# Editing a minibinder against a bacterial ATP-cone domain-containing protein

Target sequence: MFKKIKKRDGRIVKFNQRKITDAIFKAGQETREFGLDISKKLSNKVLDRAKEIIRDDIPAVEQIQDIVETVLIESRYIKTAKAYIIYRDQHARIRDLKKTISLDLVDEYINNEDWRVNENSNMTYSLQGLNNHISSVISSHYWLYKIRN

Starting binder sequence: MSPEERLILEYQQERLGDLEEMLDEGADVEDVYEDFADLAELVRENGQGPEFAEVRERLDEAARRVLAALEAANQ

Structure prediction before any mutation:
Amino acid sequence: MFKKIKKRDGRIVKFNQRKITDAIFKAGQETREFGLDISKKLSNKVLDRAKEIIRDDIPAVEQIQDIVETVLIESRYIKTAKAYIIYRDQHARIRDLKKTISLDLVDEYINNEDWRVNENSNMTYSLQGLNNHISSVISSHYWLYKIRN
Amino acid sequence: MSPEERLILEYQQERLGDLEEMLDEGADVEDVYEDFADLAELVRENGQGPEFAEVRERLDEAARRVLAALEAANQ
Repeated sequence: MFKKIKKRDGRIVKFNQRKITDAIFKAGQETREFGLDISKKLSNKVLDRAKEIIRDDIPAVEQIQDIVETVLIESRYIKTAKAYIIYRDQHARIRDLKKTISLDLVDEYINNEDWRVNENSNMTYSLQGLNNHISSVISSHYWLYKIRN
Repeated sequence: MSPEERLILEYQQERLGDLEEMLDEGADVEDVYEDFADLAELVRENGQGPEFAEVRERLDEAARRVLAALEAANQ
């Protein structure tokens, strides 16, 4: 079992298989091809394959992601493999945006959308329509904004 | 609740435990925030039913801890 993983920015952090499962689950839900049970099984296949291919004690995150794509294709979840590849690219772009987007800027945007007057419209859901690429940033700011108010 | 919903609920509880452990151990603020953002997205997309109310309440408390950590890091 891997203990650590190397992120794109070079930081070495604790390995958590559930992060792999999360990504597979999200992609499978978007395509409606499978749910969490199959996602866990696919995640286990990814880990087994990674132990065979990756000789280093500390895998790079991109090595794991390449293996996820291979496992999805080999398991014949082609729509999900495509969704995963797109999600992977979008998530990388969102990380770059997180470096340039301040919490104050997102809070200012949320306050200007007048979502409090439209209590059931949930501005977070409409912001997904702006670009799916920033979904996690918006989700985090929505929860933090809710807590402050 | 359906078997699928039970699996999702249990999974969210595990992921929340991961975040709470990171907070307890004083993990780097960047890693804490990243994990929180991913979990918040997961809960928003899969945890809106009444059966998930406890997970949302625990996430609210975790969010307060994450906010405190972010504010401390800025000072």

All structures and binding effects described here are computed estimates that would need confirmation by experiment.

## A to D at position 27

Introduced into the starting binder, which served as the initial template, A to D at position 27 left the predicted affinity about the same. Neither side chain made steady contact with the target from this loop position, which probably explains the tolerance. Binder D31 lost its salt bridge to target K7 without evident cost. The template was unchanged.

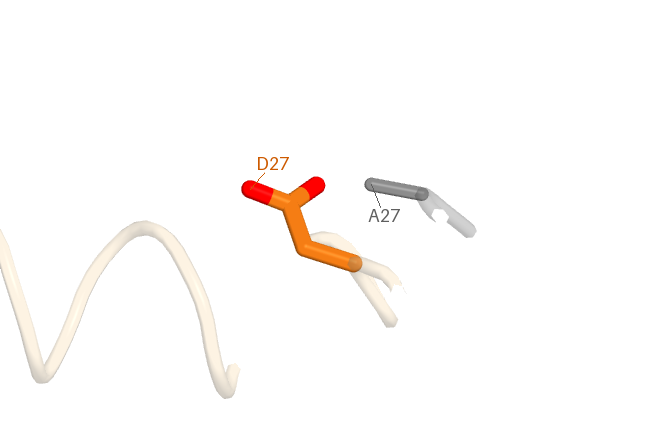
A to D at binder position 27, with the old side chain in gray and the new in orange; target residues, blue in the close-ups, are too distant to be drawn here. Throughout, dashed lines are the polar contacts of just the one model drawn; the discussion ignores those that don't recur across predictions.

## D to N at position 18

The predicted outcome of D to N at position 18 was a loss of binding. In helix 1 of the template, D18 hydrogen-bonded to target N16 and formed a salt bridge with target R18. The edited design could not be placed on the target with confidence. Asparagine keeps the size and hydrogen-bonding ability of aspartate, so the missing negative charge was the likely cause. D18 stayed.

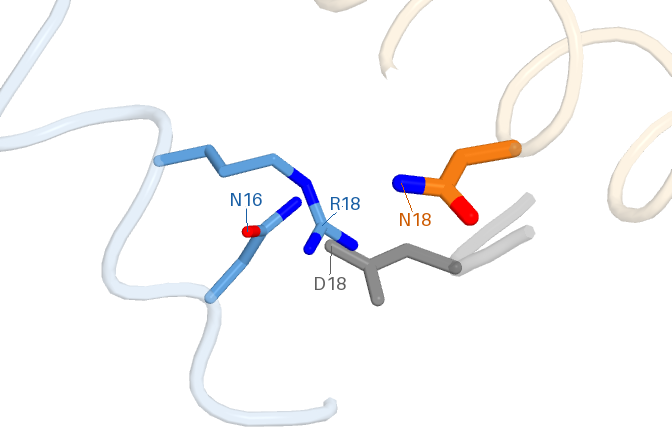
D to N at binder position 18, with target N16 and R18.

## Y to F at position 11

With Y to F at position 11, predicted binding moved sharply upward. Y11, in helix 1, had packed against target R18, T21, D22, L36 and K40, with hydrogen bonds to the backbone of R18 and D22 and to the D22 side chain. Phenylalanine, lacking the hydroxyl, gave up those bonds and the K40 contact but kept the other packing.

The binder also shifted, bringing its Y33 against target K98 and I134 and its F36 against target L127. A buried hydroxyl must repay the cost of leaving water, and this one may not have done so, although the new pose could also have contributed. This design became the template.

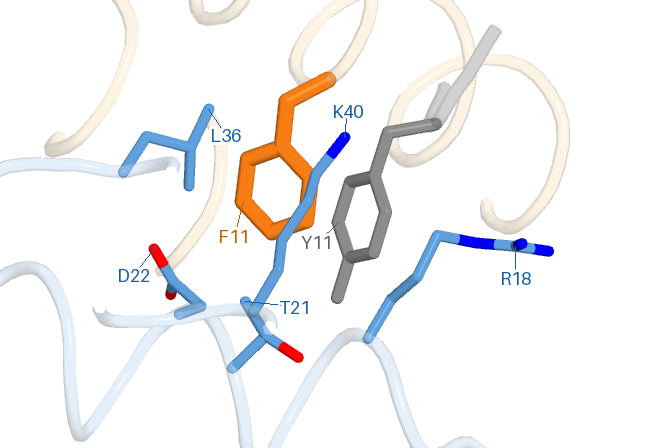
Y to F at binder position 11, with target R18, T21, D22, L36 and K40.

## F to E at position 11

Substituting F to E at position 11 greatly reduced the predicted affinity. Glutamate still touched target D22 and L36, but it lost the ring's packing on R18 and T21 and brought a negative charge close to that of D22. The pose shifted, and binder Y33 and F36 lost hydrophobic contacts. Poorer packing and charge repulsion probably acted together at a site better suited to an uncharged ring. F11 was retained.

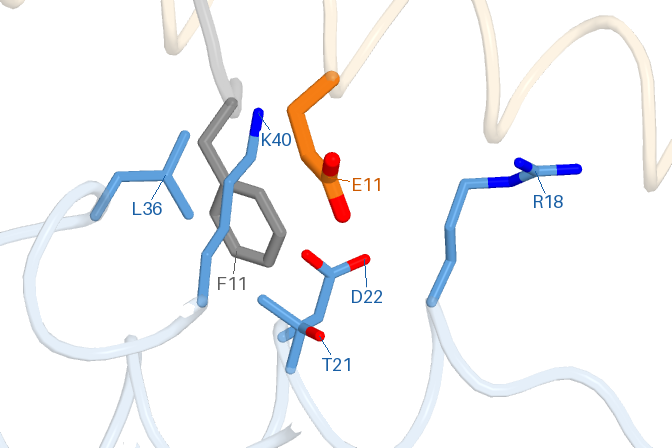
F to E at binder position 11, with target R18, T21, D22, L36 and K40.

## I to S at position 8

Versus the template, the design with I to S at position 8 was predicted to bind far worse. I8 had rested against target F25 and L36, a hydrophobic pair facing helix 1. No reliable pose emerged with serine, which is presumably too small and polar to cover that patch. The edit was discarded.

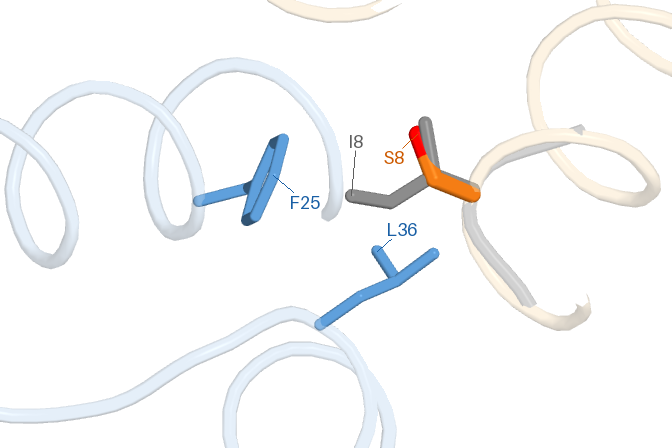
I to S at binder position 8, overlaid on the template's pose beside target F25 and L36.

## F to L at position 36

Introduced into helix 2, F to L at position 36 gave a lower predicted affinity. F36 had packed against target L127, L130 and I134, whereas leucine made no lasting contact. The contacts of binder Y33 with target I134 and binder L70 with target V106 also disappeared. Hydrophobicity alone seemed insufficient here, perhaps because leucine lacks the flat face of a ring. The template kept F36.

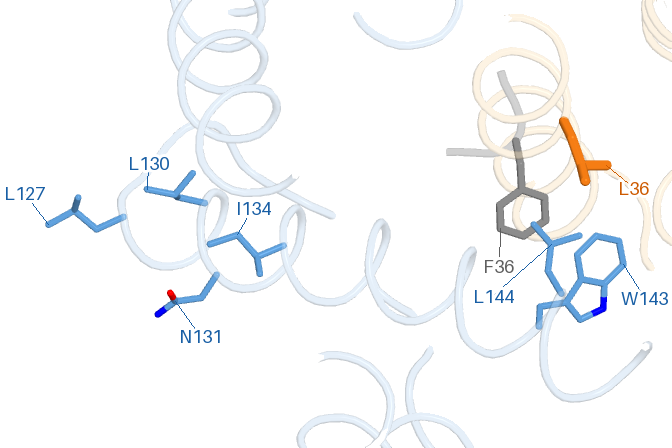
F to L at binder position 36, with target residues including L127, L130 and I134.

## E to Q at position 4

The computed outcome of E to Q at position 4 was a large loss of binding. E4, near the start of helix 1, had hydrogen-bonded to the backbone of target L36. The glutamine design had no dependable pose. A carboxylate accepts hydrogen bonds more strongly than an amide, which may have mattered, though one bond hardly explains so large an effect. E4 remained.

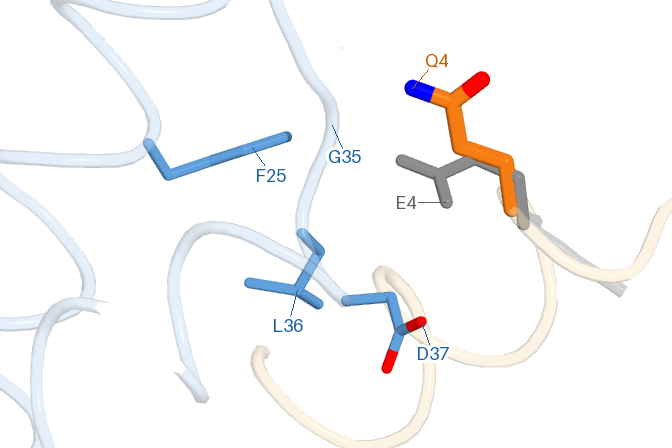
E to Q at binder position 4, overlaid on the template's pose beside target F25, G35, L36 and D37.

## F to W at position 36

With F to W at position 36, predicted binding stayed roughly level. In a shifted pose, tryptophan kept the contact with target L130 and exchanged L127 and I134 for H133. Binder L59 and D60 lost their hold on target L127, while binder D38 was relieved of a close approach to the like-charged target D22. Unlike leucine, the larger ring stayed on the target, suggesting that aromatic shape mattered. The template was unchanged.

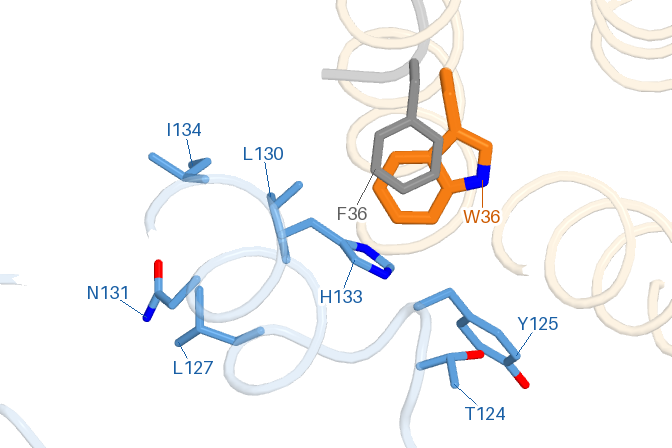
F to W at binder position 36, with target residues including L127, L130, H133 and I134.

## N to K at position 46

The N to K substitution at position 46 sharply reduced the predicted affinity. N46, in helix 2, had packed on target F25 and hydrogen-bonded to target Q29. With lysine, the binder's placement became uncertain. A short, neutral amide probably suited this spot better than a long, charged chain that cannot accept hydrogen bonds. N46 was kept.

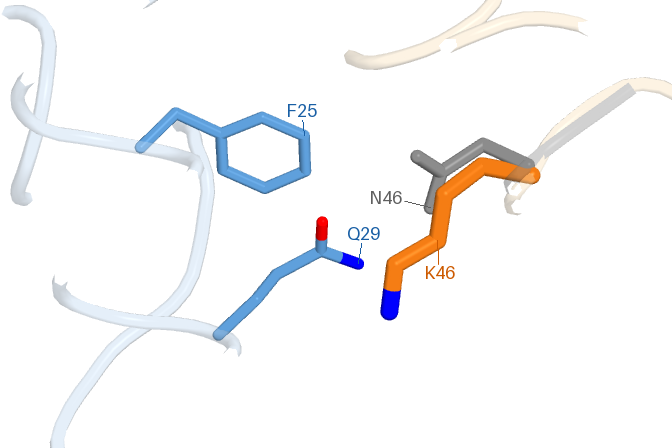
N to K at binder position 46, overlaid on the template's pose beside target F25 and Q29.

## R to S at position 44

Compared with the template, the design with R to S at position 44 was predicted to bind much more weakly. R44, in helix 2, only grazed target N131 and S135, yet the serine design yielded no trustworthy pose. Such light contacts did not account for the size of the loss. The edit was dropped.

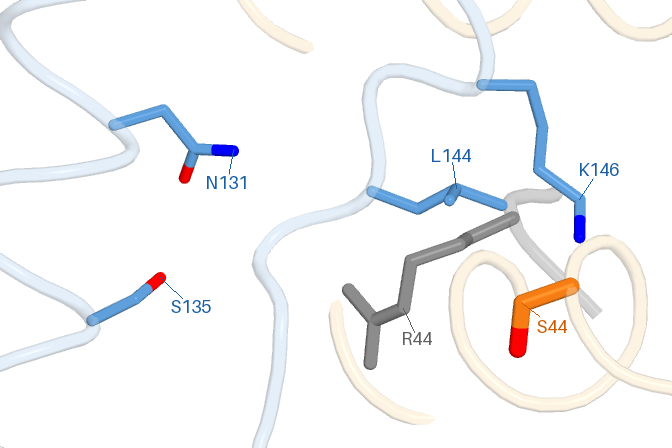
R to S at binder position 44, with target N131, S135, L144 and K146.

## R to K at position 44

Introduced at the same site, R to K at position 44 also severely compromised the predicted affinity. Lysine preserved the positive charge and much of the length that had brought arginine near target N131 and S135, but again no pose was reliable. Charge alone therefore seemed inadequate. The guanidinium group of arginine, with its several hydrogen-bond donors, may have been important, though the template's contacts did not show how. R44 stayed.

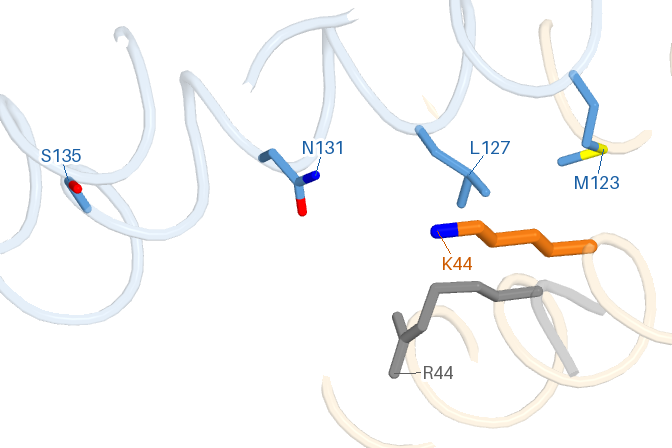
R to K at binder position 44, with target M123, L127, N131 and S135.

## L to E at position 7

The predicted outcome of L to E at position 7 was an improvement in binding. L7, in helix 1, had packed only against target D37. Glutamate kept that contact, added packing on target L36 and formed a salt bridge with target K40, which plausibly outweighed its closeness to the negative charge of D37.

The pose shifted as well. Binder R44 gained a hydrogen bond to target S139, while binder F36 left target L127 and L130 and came to lie on S140, W143 and L144. The gain may thus have extended beyond the salt bridge. This design, carrying E7 and F11, became the template.

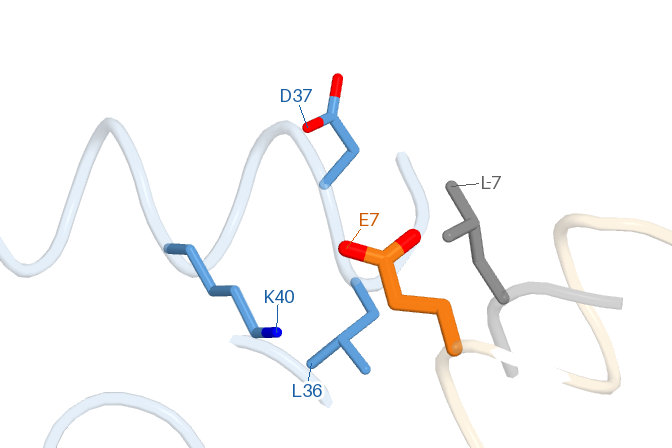
L to E at binder position 7, with target L36, D37 and K40.

## A to D at position 27, with E7 and F11

In the new template, A to D at position 27 moved predicted binding in neither direction. Where alanine had no steady partner, aspartate now formed a salt bridge with target K14, and binder D31 gained packing on target V13. However, the salt bridges from binder D31 to target K7 and from binder D35 to target K19 were lost. The changes apparently cancelled, and A27 was retained.

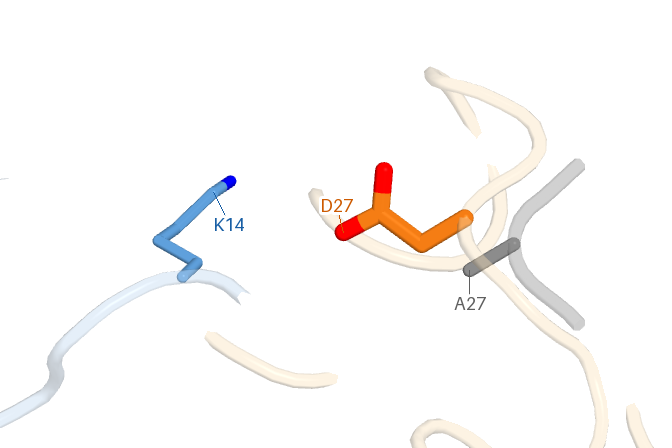
A to D at binder position 27, with target K14.

## F to H at position 36

The F to H substitution at position 36 was about neutral for predicted affinity. F36 had lain on target S140, W143 and L144, whereas histidine met target L127 in a shifted pose. Binder Y33 and V66 also picked up L127, while binder R44 lost its bond to target S139. Like tryptophan, histidine found an alternative contact, consistent with a preference for a flat ring without one fixed partner. The template kept F36.

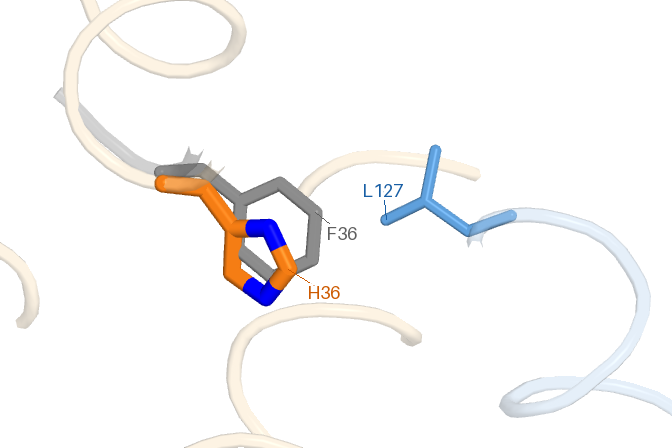
F to H at binder position 36, with the earlier binder overlaid on the new pose beside target L127.

## E to R at position 45

Versus the template, the design with E to R at position 45 was predicted to bind about equally well. E45, in helix 2, had only brushed target S135. Arginine packed on target K26, hydrogen-bonded to its backbone and to target Q29 and N132, and formed a salt bridge with target E30. Meanwhile, binder E41 lost its salt bridge to K26. That loss, and the cost of immobilizing a flexible side chain, may have offset the new contacts. The edit was not adopted.

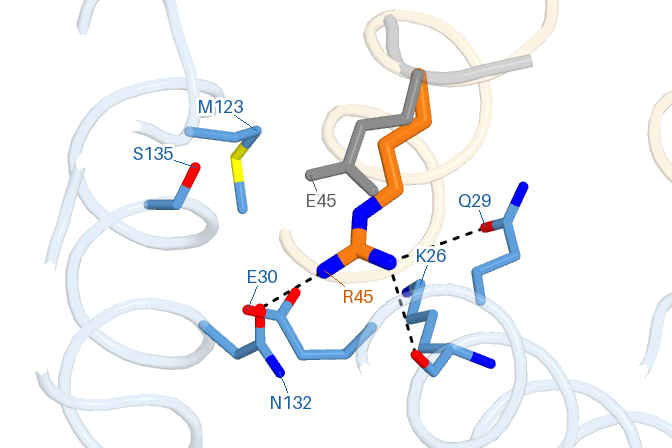
E to R at binder position 45, with target residues including K26, Q29, E30, N132 and S135.

## D to E at position 38

Introduced into helix 2, D to E at position 38 essentially conserved the predicted affinity. Both residues made a backbone hydrogen bond with target K26, and both sat near the like-charged target D22. The longer glutamate reached target K19 for a salt bridge, but binder R15 also came close to that positive residue. The added attraction and repulsion may have balanced. D38 remained.

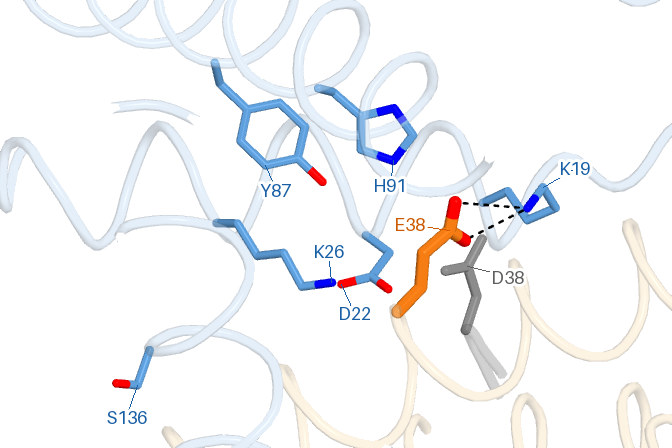
D to E at binder position 38, with target residues including K19, D22 and K26.

## R to P at position 44

The computed outcome of R to P at position 44 was a steep loss of binding. In this template, R44 hydrogen-bonded to target S135 and S139. The proline design could not be positioned reliably. Proline cannot make those bonds and may have distorted helix 2, but since serine and lysine had also fared badly, losing arginine may itself have been enough. R44 was kept.

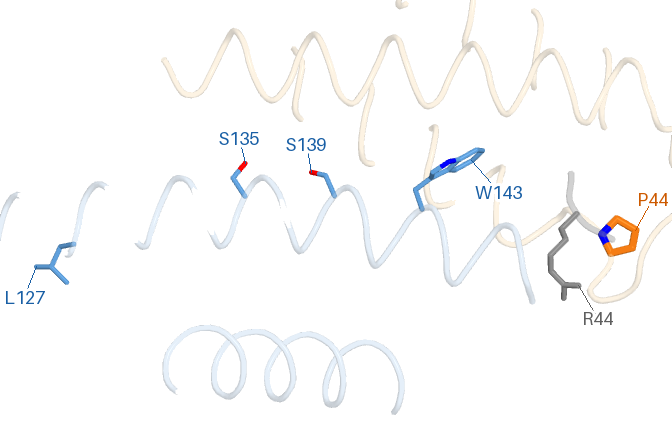
R to P at binder position 44, with target L127, S135, S139 and W143.

## L to I at position 42

With L to I at position 42, predicted binding went sharply downward. L42, in helix 2, had packed against target F25, and its isomer gave no credible pose. Isoleucine is similarly hydrophobic but branches closer to the backbone, which may have spoiled the fit against F25 or strained the helix. The template was unchanged.

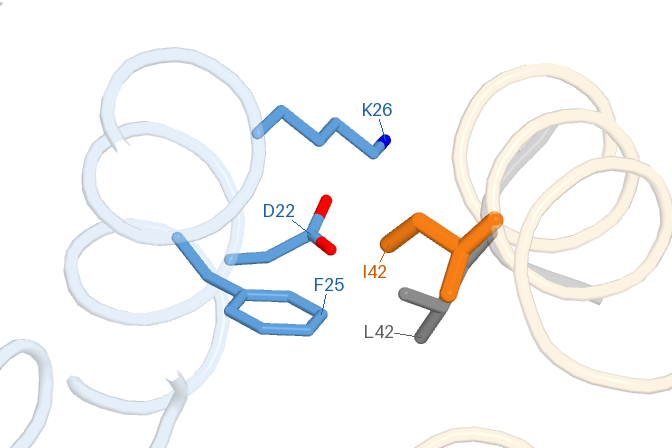
L to I at binder position 42, overlaid on the template's pose beside target D22, F25 and K26.

## The final design

The best design carried two edits, L to E at position 7 and Y to F at position 11. It was predicted to bind far better than the starting binder, with a confidently modelled interface.

Final binder sequence: MSPEEREILEFQQERLGDLEEMLDEGADVEDVYEDFADLAELVRENGQGPEFAEVRERLDEAARRVLAALEAANQ

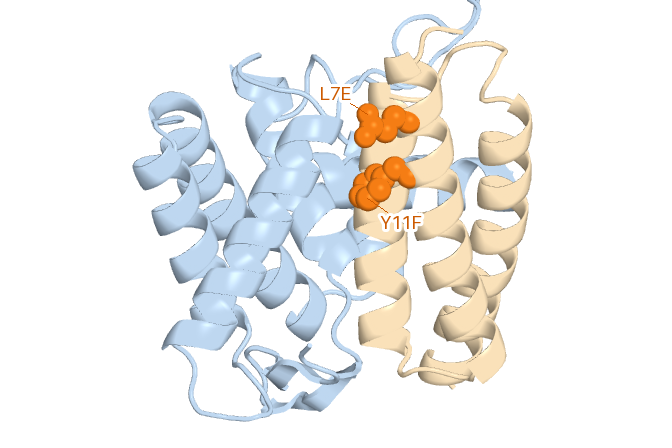
The final complex, with the target in pale blue, the binder in pale orange and the side chains that differ from the start as orange spheres.

## What the target wants from a binder

The predictions favored close packing around target F25 and L36, supplied by binder I8, F11 and L42. Position 11 did best with a ring lacking a hydroxyl. Around this core, they favored acidic binder residues at position 7 for target K40, at position 18 for target N16 and R18, and at position 4, for less clear reasons. They also favored the short amide of binder N46 beside target F25 and Q29.

Along the target's S135 to L144 stretch, the preferred binder residues were arginine at position 44 and an aromatic at position 36, where W and H each roughly matched F. Binder helix 3 also contacted target W143 and K146 to R148, but no edit tested its contribution.

The predictions argued against serine at binder position 8, an acid at 11, leucine at 36, lysine at 46 and serine, lysine or proline at 44. Even seemingly conservative edits were costly, including acid to amide at positions 4 and 18 and leucine to isoleucine at 42. Extra salt bridges from positions 27, 38 and 45 brought no predicted gain, and each came with a lost contact or a new repulsion elsewhere in the interface.